The target is a DUF4318 domain-containing protein from Anoxybacillus, possibly just one domain of it.

Target sequence: MFNHIFESNRKRKIVVELDERYFDKKSLMYAVVQHFTNEGKQCEMIDVNTLLLDGKKYYVYETNVAATYCPPVQRAVLTEI

Starting minibinder: SIQLSKREQRQVNSAAAIIVHMIDKGNSIDSIVNKFRLMFSQSLKVAKHAKAMALRTIEKVKKEVDYSSPKMREIVRRMRAIVASN

In silico complex, binder last:
């Protein structure tokens, strides 16, 4: 009965490696919006966790890139909703 | 002067922001200096530009804090001493 066509149904992820580091979500979101605006894209914050980028909604979360004994680099990850 | 890669500059910016953040939250001198040591201890042994990155981190912190404060001067002094000893 189940007709499962495997589709590579990955939600789009966009990774932004940040030039600075932000310690609250709202400041992080402003930096991400500014990043895309500087690239000439239409971007605006919908709420503290989501933004609209070129007409699509994304949930935004933070990650860090570092080894244990290296200065970490902050990333914002946009996951299409 | 040494040119840092984009990733290396982001690491400098992030390290400086962490130190300034700890200062702003009222952490002790020992805690702040130890965080700086942990962020740079291994890279100072092995990484090509680690000394330049550590020094630029210190100078960025210095510019972003009230350097007339004896606490800020002591933090900067101890961070410089860590770099100089490697």
């Amino acid at each position: 009965m189940f007709n499962h066509i495997f589709e590579s149904n990955r939600k789009r992820k966009i990774v932004v490696e940040l030039d600075e580091r932000y310690f609250d979500k709202k400041s992080l979101m402003y930096a991400v919006v500014q990043h895309f605006t500087n690239e000439g894209k239409q971007c605006e914050m919908i709420d503290v966790n989501t933004l609209l980028l070129d007409g699509k909604k994304y949930y935004v979360y933070e990650t860090n890139v570092a080894a244990t004994y290296c200065p970490p680099v902050q990333r914002a990850v946009l996951t299409e909703i | 002067s040494i040119q840092l890669s984009k990733r290396e500059q982001r690491q400098v910016n992030s390290a400086a922001a962490i130190i300034v953040h700890m200062i702003d939250k009222g952490n002790s001198i020992d805690s702040i200096v130890n965080k700086f040591r942990l962020m740079f201890s291994q890279s100072l042994k092995v990484a090509k530009h680690a000394k330049a990155m550590a020094l630029r981190t210190i100078e960025k912190v210095k510019k972003e804090v009230d350097y007339s404060s004896p606490k800020m001067r002591e933090i900067v002094r101890r961070m410089r001493a860590i770099v100089a000893s490697n």

All structures and binding changes here are computed predictions, not measurements.

Up, down, or flat: where does binding go when the binder takes Gln11 to Val, Ser14 to Gln and His21 to Ile? Far down, the model predicts, and the mutant has no reliable pose. All three sit on the first helix. Gln11 and Ser14 hydrogen-bond to the target's backbone at Pro71 and Pro72 respectively, while His21 rests on its Phe23. Valine cannot make glutamine's hydrogen bond, which may contribute.

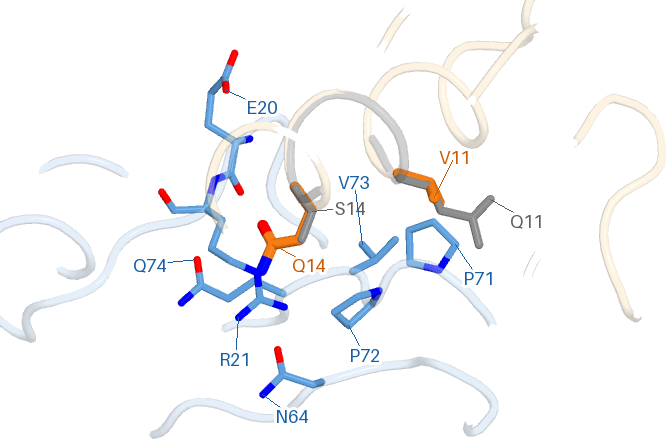
Ser14 to Gln and Gln11 to Val, overlaid on the earlier pose near the target's Arg21, Pro71 and Pro72, with old side chains gray, new ones orange and target residues blue. Dashes in these pictures mark polar contacts in a single prediction; a bond that most other predictions lack is treated as absent in the text.

Do Gln11 to His, Ile18 to Asn and Leu38 to Ile do anything to binding? Yes, they are predicted to weaken it greatly, leaving the placement uncertain. Ile18 lies against the target's Arg21, Phe23 and Pro72, a largely nonpolar surface that asparagine probably suits poorly. Gln11's hydrogen bond is also at risk, whereas Leu38, on the second helix, only grazes the target's Tyr69.

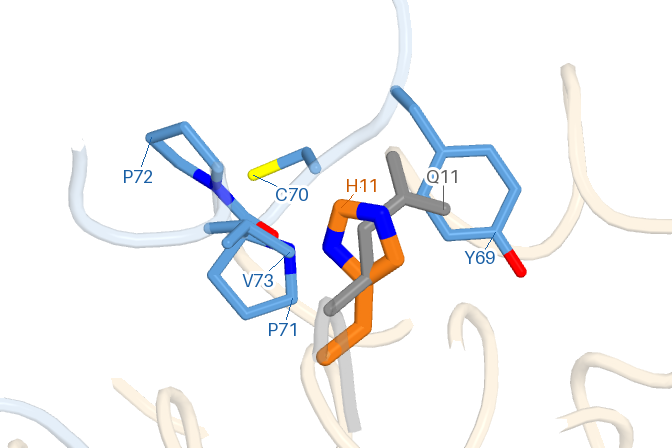
Gln11 to His beside the target's Pro71 and Val73.

Is the mutant with Gln11 to Phe, Asn13 to Ala and Phe40 to Arg a better binder than the working design? No, it is predicted to be much poorer, with no dependable pose. It drops the amides that hydrogen-bond to the target's backbone at Pro71 and Asp19. It also puts a charge where Phe40, on the second helix, covers that proline. Any of these could hurt.

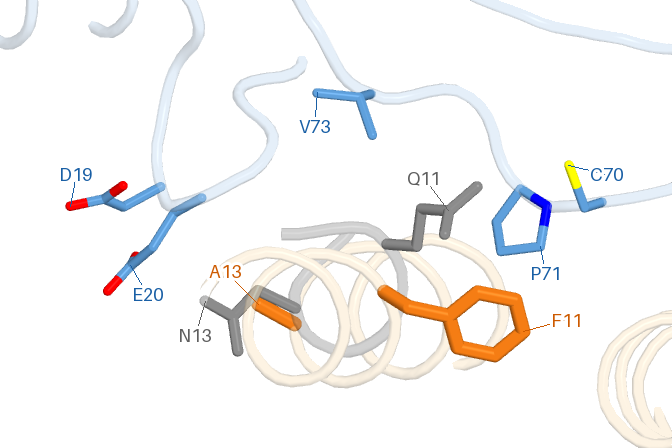
Gln11 to Phe and Asn13 to Ala near the target's Pro71 and Asp19.

Is binding lost with Ala17 to Thr, Leu38 to Asn and Phe40 to Met? Yes, predicted binding falls steeply, and the model cannot settle on a pose. Ala17 meets the target's Phe23 from the first helix, where branched threonine may fit badly. Methionine, meanwhile, lacks the flat ring that Phe40 offers the target's Pro71.

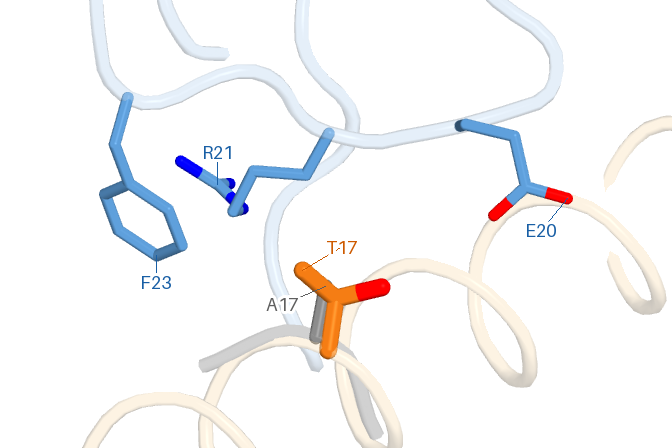
Ala17 to Thr beside the target's Phe23.

Which way does binding move after Arg7 to Tyr, Ile18 to Val and Phe40 to Asp? Sharply down, by prediction. On the first helix, Tyr7 leans on the target's Val73 but gives up arginine's salt bridge to its Glu17. The shorter Val18 hardly reaches the target's Arg21 and Phe23, and both Asp40 and the unedited Gln11 lose hold of its Pro71. The damage appears spread across the interface.

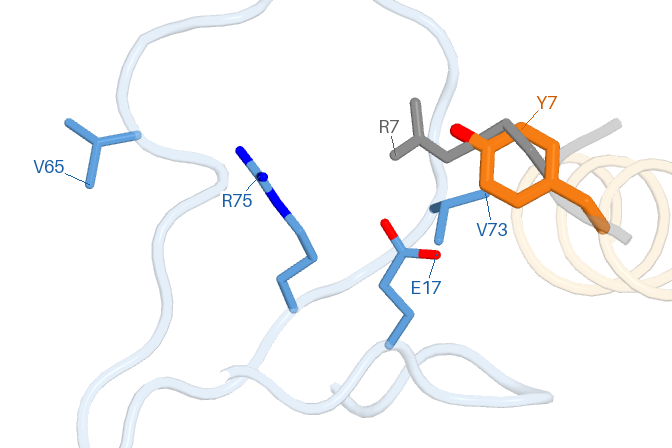
Arg7 to Tyr near the target's Glu17, Val73 and Arg75.

Do Asp24 to Asn and Ser43 to Pro change binding at all? Yes, they strengthen it in the model, and this mutant becomes the working design. Position 24, on the first helix, makes no lasting target contact either way. In the loop after the second helix, Ser43 only brushes the target's Tyr69, whereas Pro43 nestles against its Cys70. Proline may add nonpolar contact and stiffen the loop, though removing Asp24's charge could also help.

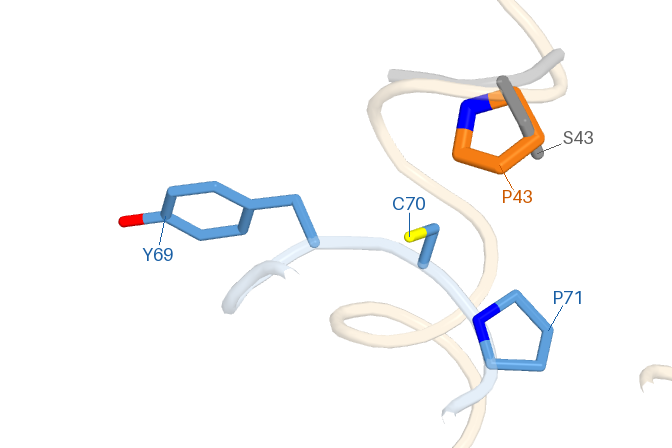
Ser43 to Pro beside the target's Tyr69, Cys70 and Pro71.

Do Ala17 to Leu and Met39 to Phe make a better binder? No, a poorer one is predicted. Leu17 reaches beyond the target's Phe23 to its Glu20 and Arg21, and Phe39, on the second helix, extends from the target's Pro71 to Pro72. Yet the binder's Ser14 stops packing against that arginine. The extra bulk may disturb the fit, so touching more is not necessarily better.

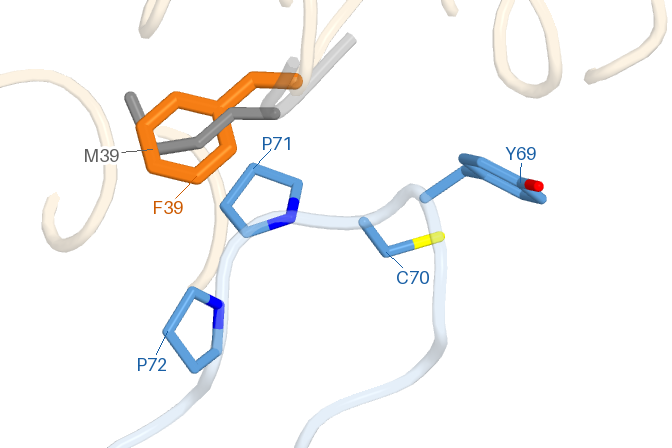
Met39 to Phe beside the target's Pro71 and Pro72.

Does binding suffer with Asn13 to Tyr, Ala17 to Leu and Lys60 to Glu? Yes, the computed decline is large, and no trustworthy pose emerges. Tyrosine replaces the amide bonded to the target's Asp19 backbone, and leucine again enlarges position 17. Lys60, on the third helix, lies just within reach of the target's Glu20, which might repel a glutamate.

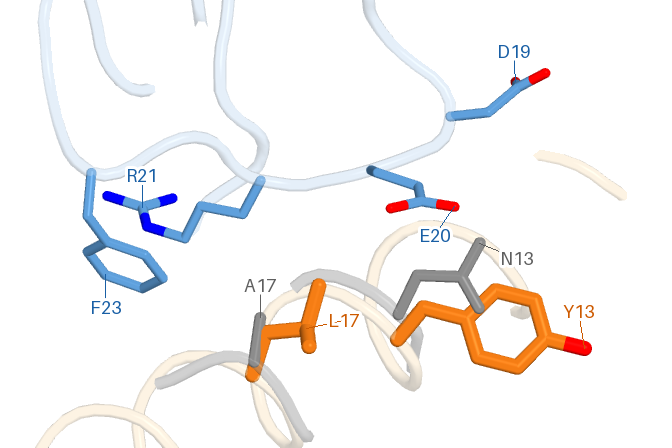
Ala17 to Leu and Asn13 to Tyr near the target's Asp19, Glu20 and Phe23.

Up, down, or flat after Arg7 to Lys, Ala15 to Pro and Lys60 to Arg? Far down in the prediction, with the pose unresolved. Both lysine and arginine swaps preserve charge. Ala15, however, touches the target's Pro71 from within the first helix, where proline would break backbone hydrogen bonding. That makes it the likeliest cause, though it is not tested alone.

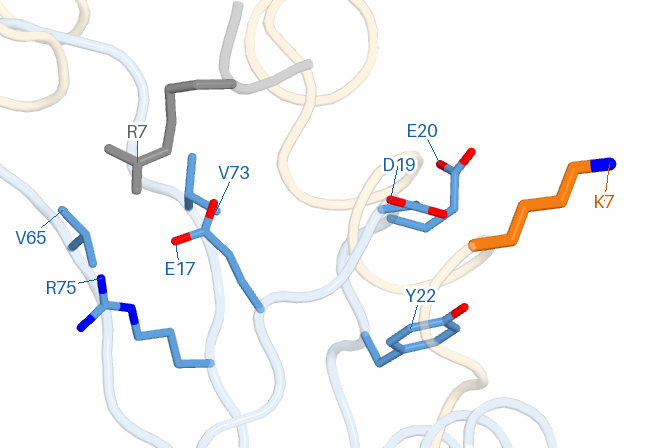
Arg7 to Lys, overlaid on the earlier pose near the target's Glu17 and Arg75.

Do Ser14 to Gln, Ala15 to Gly and Gln42 to Gly affect binding? Yes, predicted binding strengthens, and all three edits join the working design. Gln14 keeps serine's hydrogen bond to the target's Arg21 and trades the backbone bond at Pro72 for bonds at Leu18, Glu20 and Gln74. Gly15 lets go of the target's Pro71, and Gly42, in the loop, only skims its Tyr69. Glutamine's reach plausibly outweighs those losses. The same edit appeared in the first mutant, so that decline probably involved its companions.

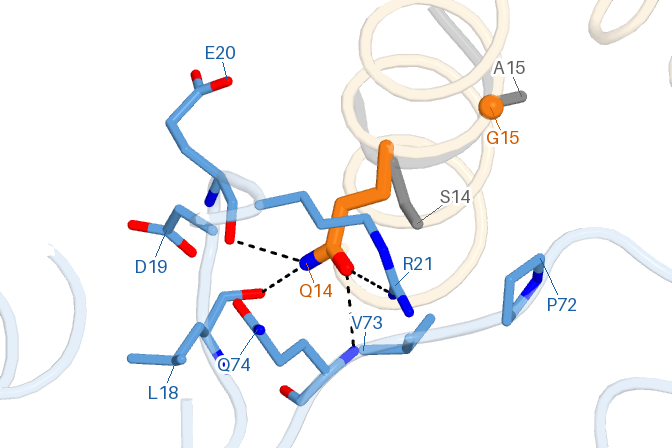
Ser14 to Gln and Ala15 to Gly near the target's Leu18, Glu20, Arg21 and Gln74.

Does the mutant with Gln14 to Asp, Ser41 to Gly and Pro43 to Ser outdo the working design? No, it is modelled as far poorer and cannot be placed with confidence. Aspartate could in principle pair with the target's Arg21, but it cannot donate hydrogen bonds to backbone carbonyls. The other two edits may loosen the loop, where Pro43 now rests on the target's Tyr69.

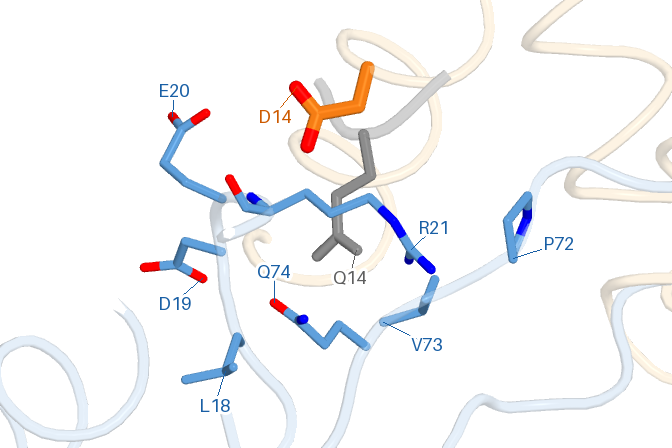
Gln14 to Asp, overlaid on the earlier pose near the target's Glu20, Arg21 and Gln74.

Is binding lost with Gln11 to Glu, Ala17 to Ser and His21 to Asn? Yes, a steep loss is predicted, and the pose is in doubt. Glutamate keeps glutamine's shape but lacks a donor for the target's Pro71 carbonyl. Serine and asparagine offer small polar groups to the target's Phe23, which probably prefers nonpolar or ring surfaces.

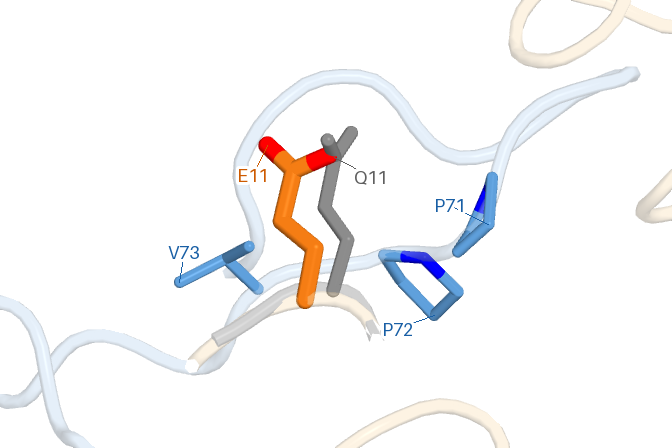
Gln11 to Glu, overlaid on the earlier pose beside the target's Pro71.

Where does binding go after Gln14 to Arg, Met39 to Tyr and Phe40 to Leu? Well down, the model says, with no convincing pose. Arginine would bring a long, positive side chain up against the target's own Arg21. The other edits reshape both second-helix residues covering the target's Pro71, so charge and fit are both suspects.

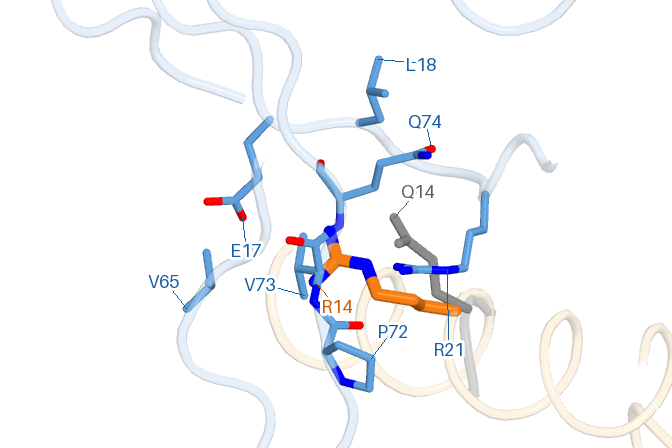
Gln14 to Arg, overlaid on the earlier pose near the target's Arg21 and Gln74.

Do Lys6 to Ile, His21 to Ser and Gly42 to Val make any difference? Yes, they greatly weaken predicted binding and leave the arrangement unclear. Isoleucine cannot keep the salt bridge from Lys6, on the first helix, to the target's Asp19. Serine offers the target's Phe23 little surface, and valine may restrict a loop that glycine lets bend.

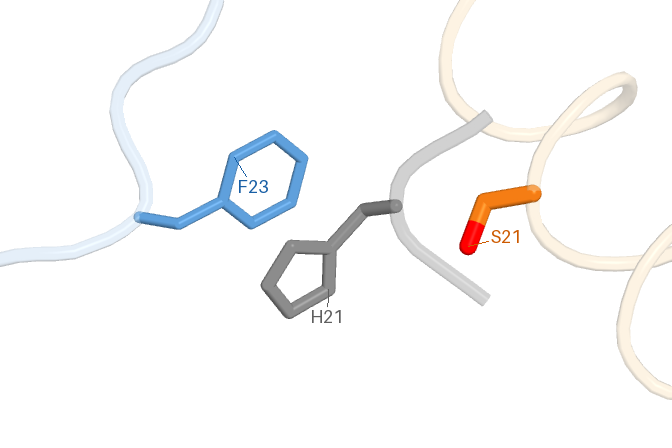
His21 to Ser beside the target's Phe23.

Is the binder better with Gln14 to Asn, Leu38 to Lys and Glu64 to Leu? Yes, it is predicted to be better, and this becomes the working design. Asn14 gives up glutamine's backbone bonds but still hydrogen-bonds to the target's Arg21, packing against it and Pro72. Lys38 merely grazes the target's Thr68 and Tyr69, and position 64, on the third helix, makes no stable contact before or after. The binder's Lys60 gains a salt bridge to the target's Glu20, perhaps freed by the removal of nearby Glu64. The contacts do not establish which edit helps.

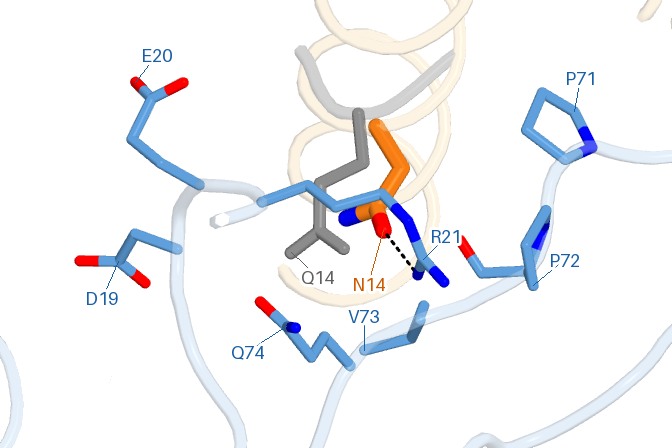
Gln14 to Asn beside the target's Arg21 and Pro72.

Does binding decline with Arg7 to Asn and Ala47 to Gly? Yes, heavily, according to the model. Asn7 loses the salt bridge to the target's Glu17 and scarcely reaches its Val73, while Gly47, in the loop, loses a faint touch on its Cys70. The binder's Asn14 and Pro43 gain contacts, but Gln11's hydrogen bond to the target's Pro71 disappears. As with tyrosine at position 7, the two bonds go together, suggesting that arginine helps seat the helix.

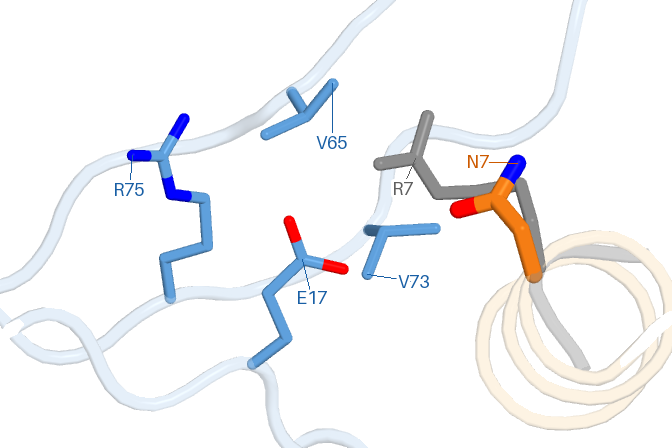
Arg7 to Asn near the target's Glu17 and Val73.

The best design overall carries Ser14 to Asn, Ala15 to Gly, Asp24 to Asn, Leu38 to Lys, Gln42 to Gly, Ser43 to Pro and Glu64 to Leu. Its interface is confidently modelled, and its predicted binding is far better than the starting design's.

Final sequence: SIQLSKREQRQVNNGAAIIVHMINKGNSIDSIVNKFRKMFSGPLKVAKHAKAMALRTIEKVKKLVDYSSPKMREIVRRMRAIVASN

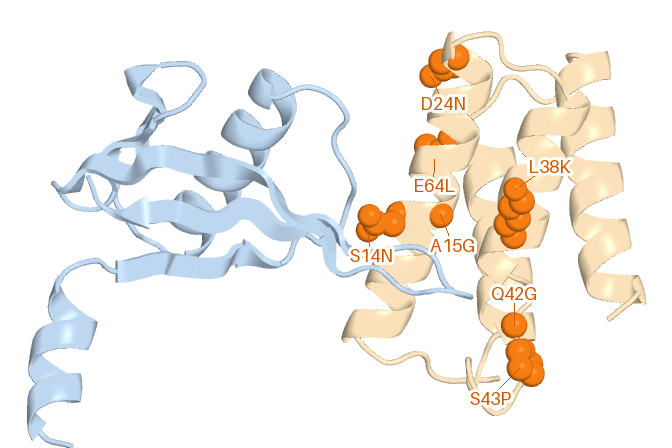
The final complex, with the target pale blue, the binder pale orange and side chains that differ from the start as orange spheres.

The predictions favor positive side chains facing the target's acidic stretch: binder Arg7 at Glu17, Arg10 at Glu17 and Asp19, and Lys60 at Glu20. They favor neutral amides along the first helix, with Gln11 and Asn13 bonding to the target's backbone and asparagine or glutamine at position 14 meeting its Arg21. The target's Phe23 is covered by small Ala17, nonpolar Ile18 and the ring of His21. Its Pro71 takes Met39 and Phe40, and its Tyr69 takes the loop's Pro43 and Val46.

Since every edit came with others, the warnings apply to combinations. The predictions disfavor mutants that replace Arg7, Gln11, Asn13, Ile18, His21 or Phe40, put a charge at position 14, enlarge position 17 or 39, or place proline within the first helix.